Interviewer: The target is a DUF6593 domain-containing protein from Boletales, possibly a single domain of it: MSTLKLILSRGDPLQTDFLSTDNRVMYTSETITYARPLHGSRATTTVTRRDPVGGLLQVGLVEWPANPDDRPQVVVGTRSVEMTKTGLYTSPEKFQAQDGRTYEWQISNYRAQLVPLHAGHNAAYIATFLQSSQSIFKPWNRKSSASLFVPPEGTHILDDIIVTFIYFESQWRDRERFRARTWDLPVAAT

The starting design is a 65-residue minibinder: SLKKFLSRQLEMANNAAGALRAIQILKKFYEKEKGKMSEREKEEVLNVMAMLMKRYERYKKEEKQ

Co-folded model of the target and the binder:
């Protein structure tokens, strides 16, 4: 079996198709933003899987909280997936996939990368997100060409990977955007 | 410890002015200490700066209402 390559049709993981190399849509993300967040949610991203015979199945969602101090909710299938930081203020987050195993999204060489938890330093990735090198310092750049690579070891949990990728990549881009804005603020007098 | 220092900055950021002061403290700290910090420690500082910036923008928006 070969590595699956999914090409993003748009630069925003919250609103994009995920295309196979033969140009078939395999997943779609769509985001609805609420003018009045009545249940503490400001937006919902829905993830739909398309099968080859034209069927559509919602396979997950992310609820983005109105209060930025609250954590987003991630659902894959019927499971509420708990995304847990592996340190108090660190970026990596772990989750349990549908196979019962624990995986960790991390940032490696300015890319989102999924590995099995406790797999060691030389562990093969389960998924990795690749953009052009010119986008490596501006991960919020929506115009970059981008692909998600999933080796055969990860294809059995593909729904988990897509939904959790959308969550993790969006969180990272959001953090980087806000961090960059800190350098536009005036320097305090003392 | 670094975690204790970062937590204190978040605790003190309860309005726009507090968030701004905390951001400037962390910017100075980062520039002074980045050569001596591990990659993990640098990431933690930058992540807390992002959190504070989100608070600052929220507080500023609330002031206009």
């Amino acid at each position: 079996m070969s590595t699956l390559k999914l090409i993003l049709s748009r630069g925003d993981p919250l609103q994009t198709d995920f295309l196979s190399t033969d140009n078939r849509v395999m997943y779609t993300s769509e985001t609805i933003t609420y003018a009045r967040p009545l249940h503490g949610s400001r937006a919902t991203t829905t993830v739909t899987r398309r099968d080859p015979v034209g069927g559509l199945l919602q396979v997950g969602l992310v609820e983005w909280p109105a209060n930025p101090d609250d954590r987003p909710q991630v659902v894959v299938g019927t499971r509420s997936v708990e995304m847990t930081k592996t340190g108090l203020y660190t970026s990596p987050e772990k989750f349990q996939a549908q196979d019962g195993r624990t995986y960790e999204w991390q940032i490696s060489n300015y890319r989102a990368q999924l590995v099995p938890l406790h797999a060691g330093h030389n562990a093969a990735y389960i998924a990795t997100f690749l953009q052009s090198s010119q986008s490596i310092f501006k991960p919020w750049n929506r115009k970059s060409s981008a692909s998600l690579f999933v080796p055969p070891e990860g294809t059995h949990i593909l729904d988990d990977i897509i939904v959790t990728f959308i969550y993790f990549e969006s969180q990272w881009r959001d953090r980087e955007r806000f961090r960059a804005r800190t350098w536009d603020l005036p320097v305090a007098a003392t | 410890s670094l975690k204790k220092f970062l937590s204190r900055q978040l605790e003190m950021a309860n309005n726009a002015a507090g968030a701004l002061r905390a951001i400037q403290i962390l910017k100075k700290f980062y520039e002074k200490e980045k050569g001596k910090m591990s990659e993990r420690e640098k990431e933690e500082v930058l992540n807390v700066m992002a959190m504070l910036m989100k608070r600052y923008e929220r507080y500023k928006k609330e002031e206009k209402q």

Where do they meet?

Designer: Binder helices 2 and 3 lie against a target helix, from Arg175 to Trp183, and the loop beyond it. Binder helices 1 and 3 flank the target's Tyr89 loop, and the end of helix 3 reaches its Pro68 loop. All structures here are computer models, and every binding effect is a prediction from scoring them, not a measurement.

Interviewer: What happens with binder Met49 to Phe and Lys54 to Gln, both in helix 3?

Designer: Met49 rests against target Thr182 and Trp183, while Lys54 touches Phe178 and forms a salt bridge with Asp174. Predicted affinity falls. Phe49 keeps the same partners, and Gln54 touches Phe178 and Pro68 without the bridge. Ring bulk or lost charge could be responsible; this step cannot separate them.

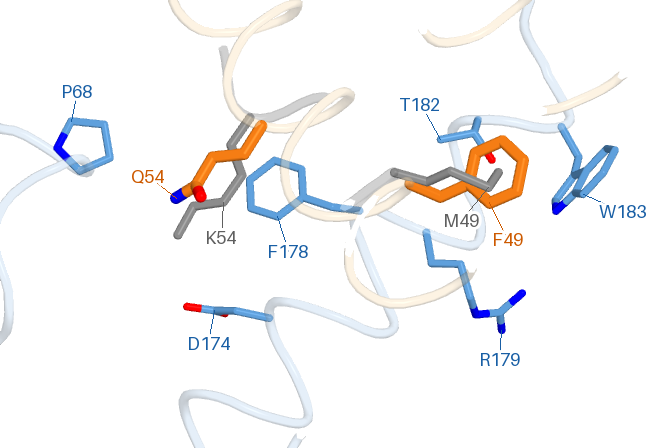
Met49 to Phe and Lys54 to Gln, with old side chains gray, new ones orange, and target residues including Asp174, Phe178 and Trp183 blue. In every panel, a dashed line is a polar contact in that particular model; the text follows the consensus of the predictions, so the two can differ.

Interviewer: And Ser7 to Val with Leu46 to Phe?

Designer: Ser7, in helix 1, hydrogen-bonds to target Tyr89, and Leu46, in helix 3, leans on target Arg179. The pair comes out behind in the prediction. Val7 touches Tyr89 but cannot make that bond, and Phe46 still meets Arg179, perhaps fitting less well. Either could contribute.

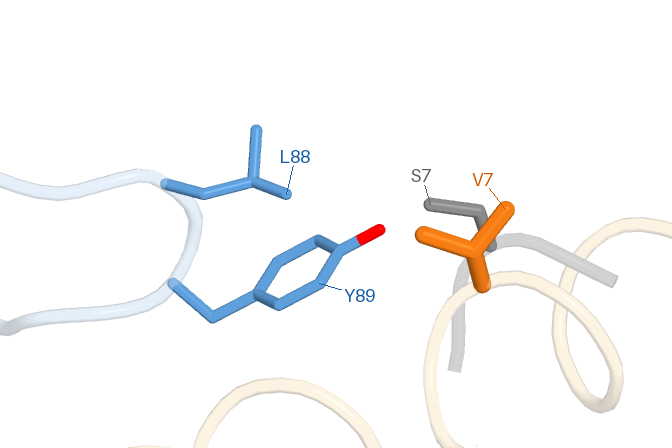
Ser7 to Val beside target Leu88 and Tyr89.

Interviewer: What about Glu41 to Gln?

Designer: Glu41, in helix 3, has no lasting contact with the target. The prediction hardly moves. Gln41 makes none either, so the charge here seems unimportant.

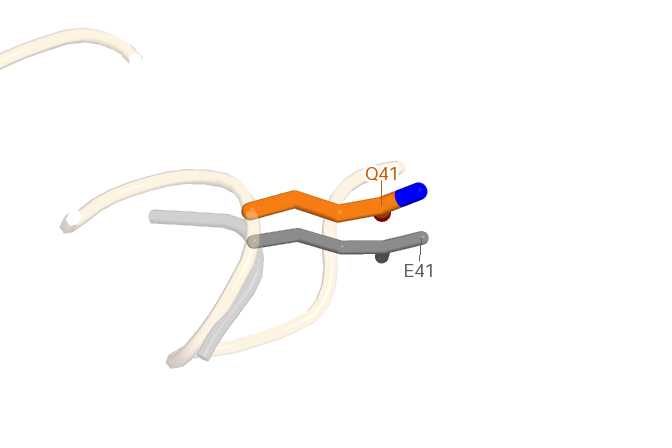
Glu41 to Gln, with no target residue close enough to draw.

Interviewer: Next door, Arg40 to Glu?

Designer: Arg40 touches target Thr90. Predicted affinity holds steady. Glu40 touches it too, suggesting that this contact is indifferent to charge. The starting sequence remains the best design so far.

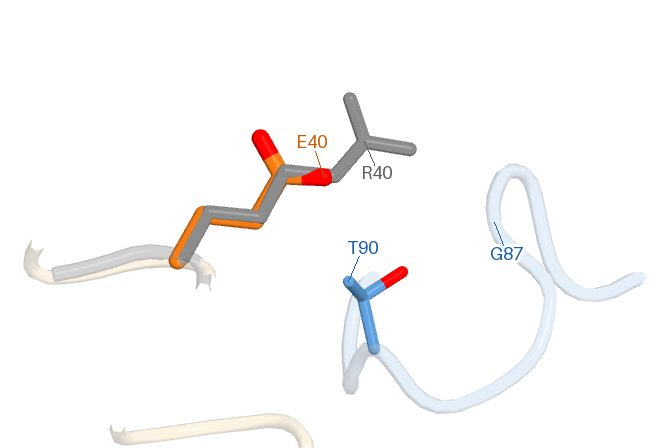
Arg40 to Glu near target Gly87 and Thr90.

Interviewer: How do Glu31 to Leu and Glu57 to Arg fare?

Designer: Glu31, in helix 2, lies against target Trp183. Glu57, in helix 3, touches target Phe178 and forms a salt bridge with Arg181. Together they bring a large predicted loss. Leu31 retains Trp183, but Arg57 puts a positive charge beside Arg181. Turning attraction into repulsion is the likelier cause, though neither mutation is tested alone.

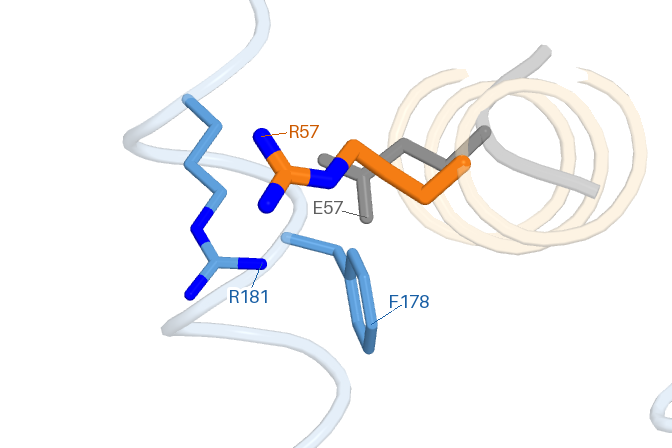
Glu57 to Arg beside target Phe178 and Arg181.

Interviewer: Take Lys27 to Arg with Glu44 to Gln.

Designer: Lys27, in helix 2, hydrogen-bonds to the target's Thr182 backbone and touches Trp183. Glu44, in helix 3, sits against target Tyr89 and Thr90. This step is predicted to strengthen binding, and both mutations carry forward.

Arg27 bonds to the backbone of Thr182, Leu185 and Pro186, while Gln44 adds a bond to the Leu88 backbone. Arginine's broad tip can serve several carbonyls, and glutamine can donate a hydrogen bond where glutamate cannot. Either or both may explain the gain.

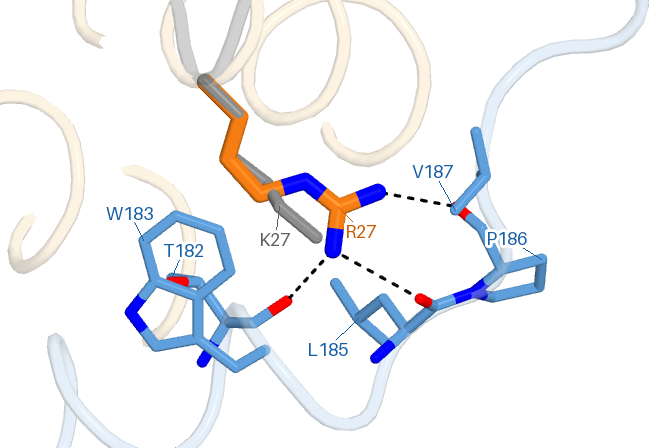
Lys27 to Arg with target Thr182, Trp183, Leu185 and Pro186.

Interviewer: On that design, Arg58 to Tyr?

Designer: Arg58, late in helix 3, touches target Pro68 and forms a salt bridge with Asp69. Predicted affinity rises, making this the best design so far. Tyr58 lies along Ala66, Asn67 and Pro68. The bridge goes, as does that between binder Lys54 and target Asp174, so a ring covering this loop seems worth more than those charge pairs.

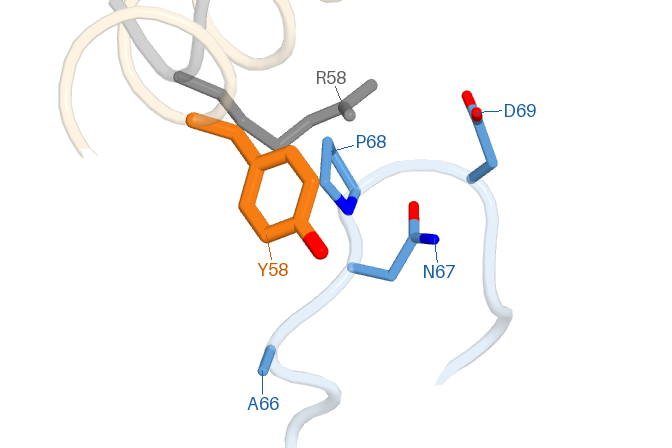
Arg58 to Tyr beside target Ala66, Asn67, Pro68 and Asp69.

Interviewer: What does Leu46 to Val do?

Designer: Leu46 still leans on target Arg179. The variant is inferior by the score. Val46 reaches Arg179 too, but binder Ala50 loses touch with it. Leucine's length and shape may fit arginine's hydrocarbon stem better, and valine is less comfortable in a helix.

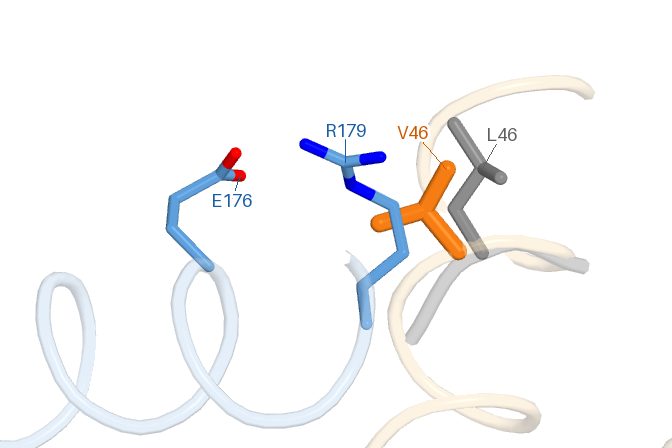
Leu46 to Val near target Glu176 and Arg179.

Interviewer: And Leu46 to Glu?

Designer: This replaces the same contact with target Arg179, and it is predicted to weaken binding. Glu46 touches the arginine without forming a salt bridge, and binder Ser7 loses its bond to target Tyr89. A well-fitted nonpolar group apparently matters more here than opposite charge, so Leu46 stays.

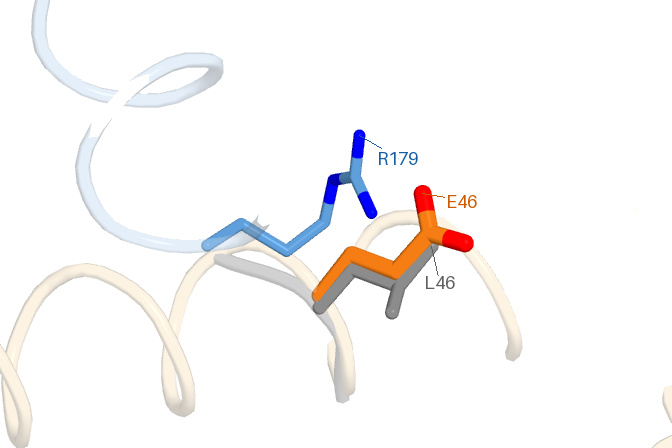
Leu46 to Glu beside target Arg179.

Interviewer: In helix 2, Ile23 to Val?

Designer: Ile23 nestles against target Thr182 and Leu185. The design comes out level in the prediction. Val23 keeps both contacts, so the extra carbon looks dispensable, but the mutation is not kept.

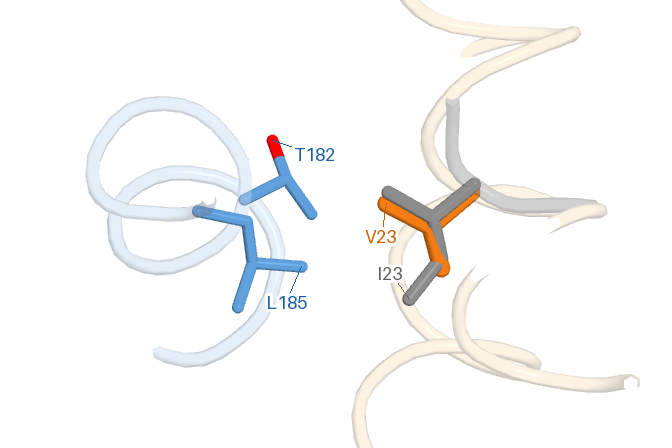
Ile23 to Val against target Thr182 and Leu185.

Interviewer: How about Gln24 to Leu with Tyr58 to Trp?

Designer: Gln24, in helix 2, hydrogen-bonds to the target's Pro186 backbone and touches Ala188; Tyr58 covers Ala66 through Pro68. There is no clear predicted change. Leu24 only grazes Pro186 and Val187, binder Arg27 loses its Pro186 bond, and Trp58 retains Asn67 and Pro68. Both seem tolerated, although opposing effects could cancel.

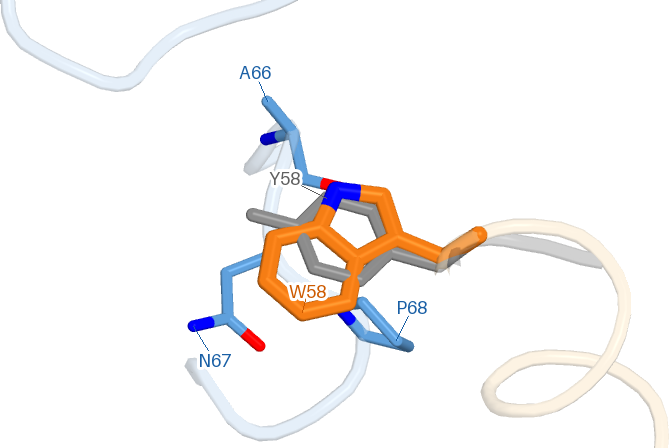
Tyr58 to Trp beside target Ala66, Asn67 and Pro68.

Interviewer: What comes of Asn47 to Tyr?

Designer: Asn47, in helix 3, hydrogen-bonds to target Ser91 and the Tyr89 backbone. The two designs are about even by the score. Tyr47 bonds to target Lys85 and touches Tyr89, Thr90 and Arg175, while binder Glu43 loses its hold on Thr90 and Ser91. The new contacts may simply offset the lost ones.

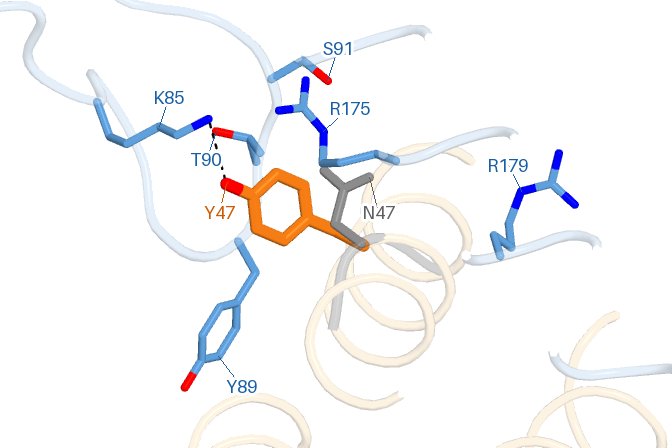
Asn47 to Tyr among target Lys85, Tyr89, Ser91 and Arg175.

Interviewer: Suppose Arg27 to Thr is combined with Leu46 to Glu?

Designer: Arg27 grips the target backbone at Thr182, Leu185 and Pro186, and Leu46 meets Arg179. Predicted affinity falls sharply. The binder cannot be placed reliably, so its new contacts are unknown. Glu46 alone costs less, which suggests that losing arginine's reach adds to the damage.

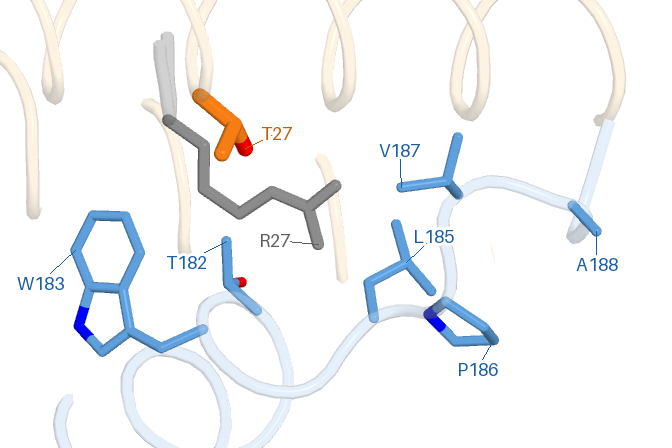
Arg27 to Thr near target Thr182, Trp183, Leu185 and Pro186.

Interviewer: And Gln24 to Phe?

Designer: Gln24 has its bond to the target's Pro186 backbone and its contact with Ala188. Predicted binding is essentially unchanged. Phe24 settles against Leu185 and Pro186, while binder Arg27 loses its Pro186 bond and binder Tyr56 leaves Leu185. Nonpolar contact plausibly compensates, without giving an advantage.

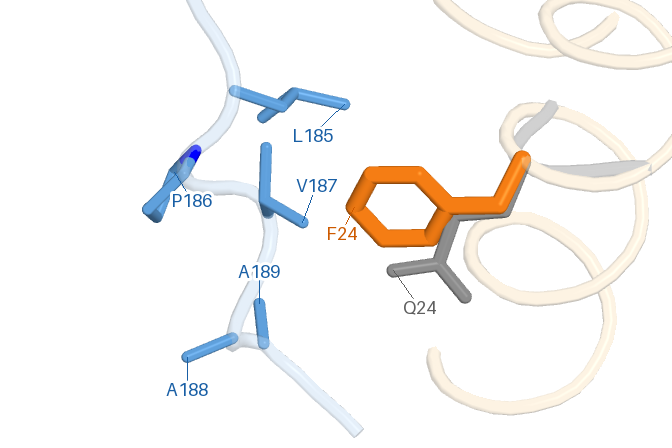
Gln24 to Phe by the target loop from Leu185 to Ala189.

Interviewer: What about Leu46 to Gln and Met53 to Gln?

Designer: Leu46 meets target Arg179, and Met53, in helix 3, sits among target Phe178, Arg181, Thr182 and Leu185. The pair comes out far behind in the prediction. Gln46 still touches Arg179, but Gln53 loses Leu185. Polar amides probably suit these packing positions poorly, though each one's share is unknown.

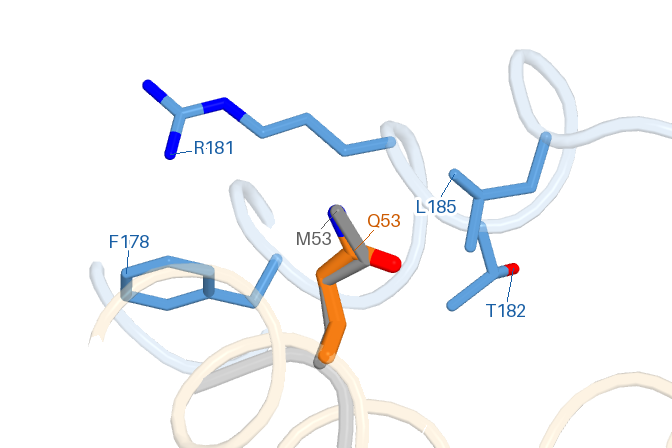
Met53 to Gln among target Phe178, Arg181, Thr182 and Leu185.

Interviewer: How does Leu10 to Gly with Met49 to Leu compare?

Designer: Leu10, in helix 1, touches target Tyr89, and Met49 touches target Thr182 and Trp183. Neither a predicted gain nor a loss emerges. Leu49 keeps both partners, while Gly10 has no stable contact and binder Ser7 loses its Tyr89 bond. Helix 1 may contribute little, unless Leu49 masks a cost.

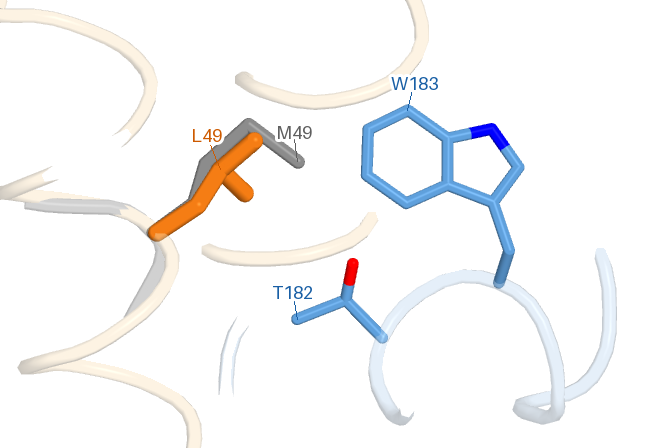
Met49 to Leu against target Thr182 and Trp183.

Interviewer: And Ser7 to Ala?

Designer: Ser7 offers its hydrogen bond to target Tyr89. Predicted affinity stays about the same. Ala7 merely brushes the ring, so that bond seems expendable. The earlier loss with Val7 and Phe46 more likely reflects valine's bulk or the replacement of Leu46.

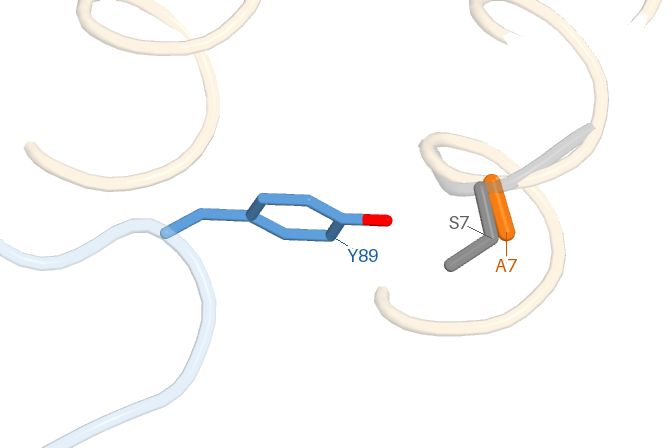
Ser7 to Ala beside target Tyr89.

Interviewer: Which design is best overall?

Designer: The one carrying Lys27 to Arg, Glu44 to Gln and Arg58 to Tyr: SLKKFLSRQLEMANNAAGALRAIQILRKFYEKEKGKMSEREKEQVLNVMAMLMKRYEYYKKEEKQ

It comes out ahead of the start in the prediction, with a confidently modelled interface. In that model, binder Arg55 forms a salt bridge with target Asp69, while binder Lys54 sits near the like charge of target Arg42.

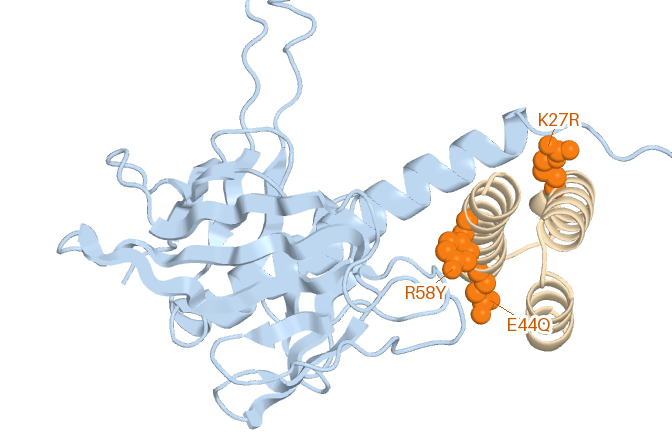
The final complex, target pale blue and binder pale orange, with side chains that differ from the start as orange spheres.

Interviewer: So what does this target want from a binder?

Designer: Along the target helix, the predictions favor leucine at binder position 46 against Arg179, methionine at 53 between Phe178 and Leu185, and an acid at 57 facing Arg181. At the target loops, they favor arginine at 27 for the backbone from Thr182 to Pro186, glutamine at 44 for the Leu88 backbone, and an aromatic ring at 58 over Pro68. The evidence for 27, 44, 53 and 57 comes from paired mutations, so it is less certain.

Binder positions 7, 23, 24, 40, 41 and 47 show some latitude. The predictions argue against shortening Leu46 or making it acidic and, more tentatively, against a polar residue at 53, a short one at 27, or a positive charge facing target Arg181.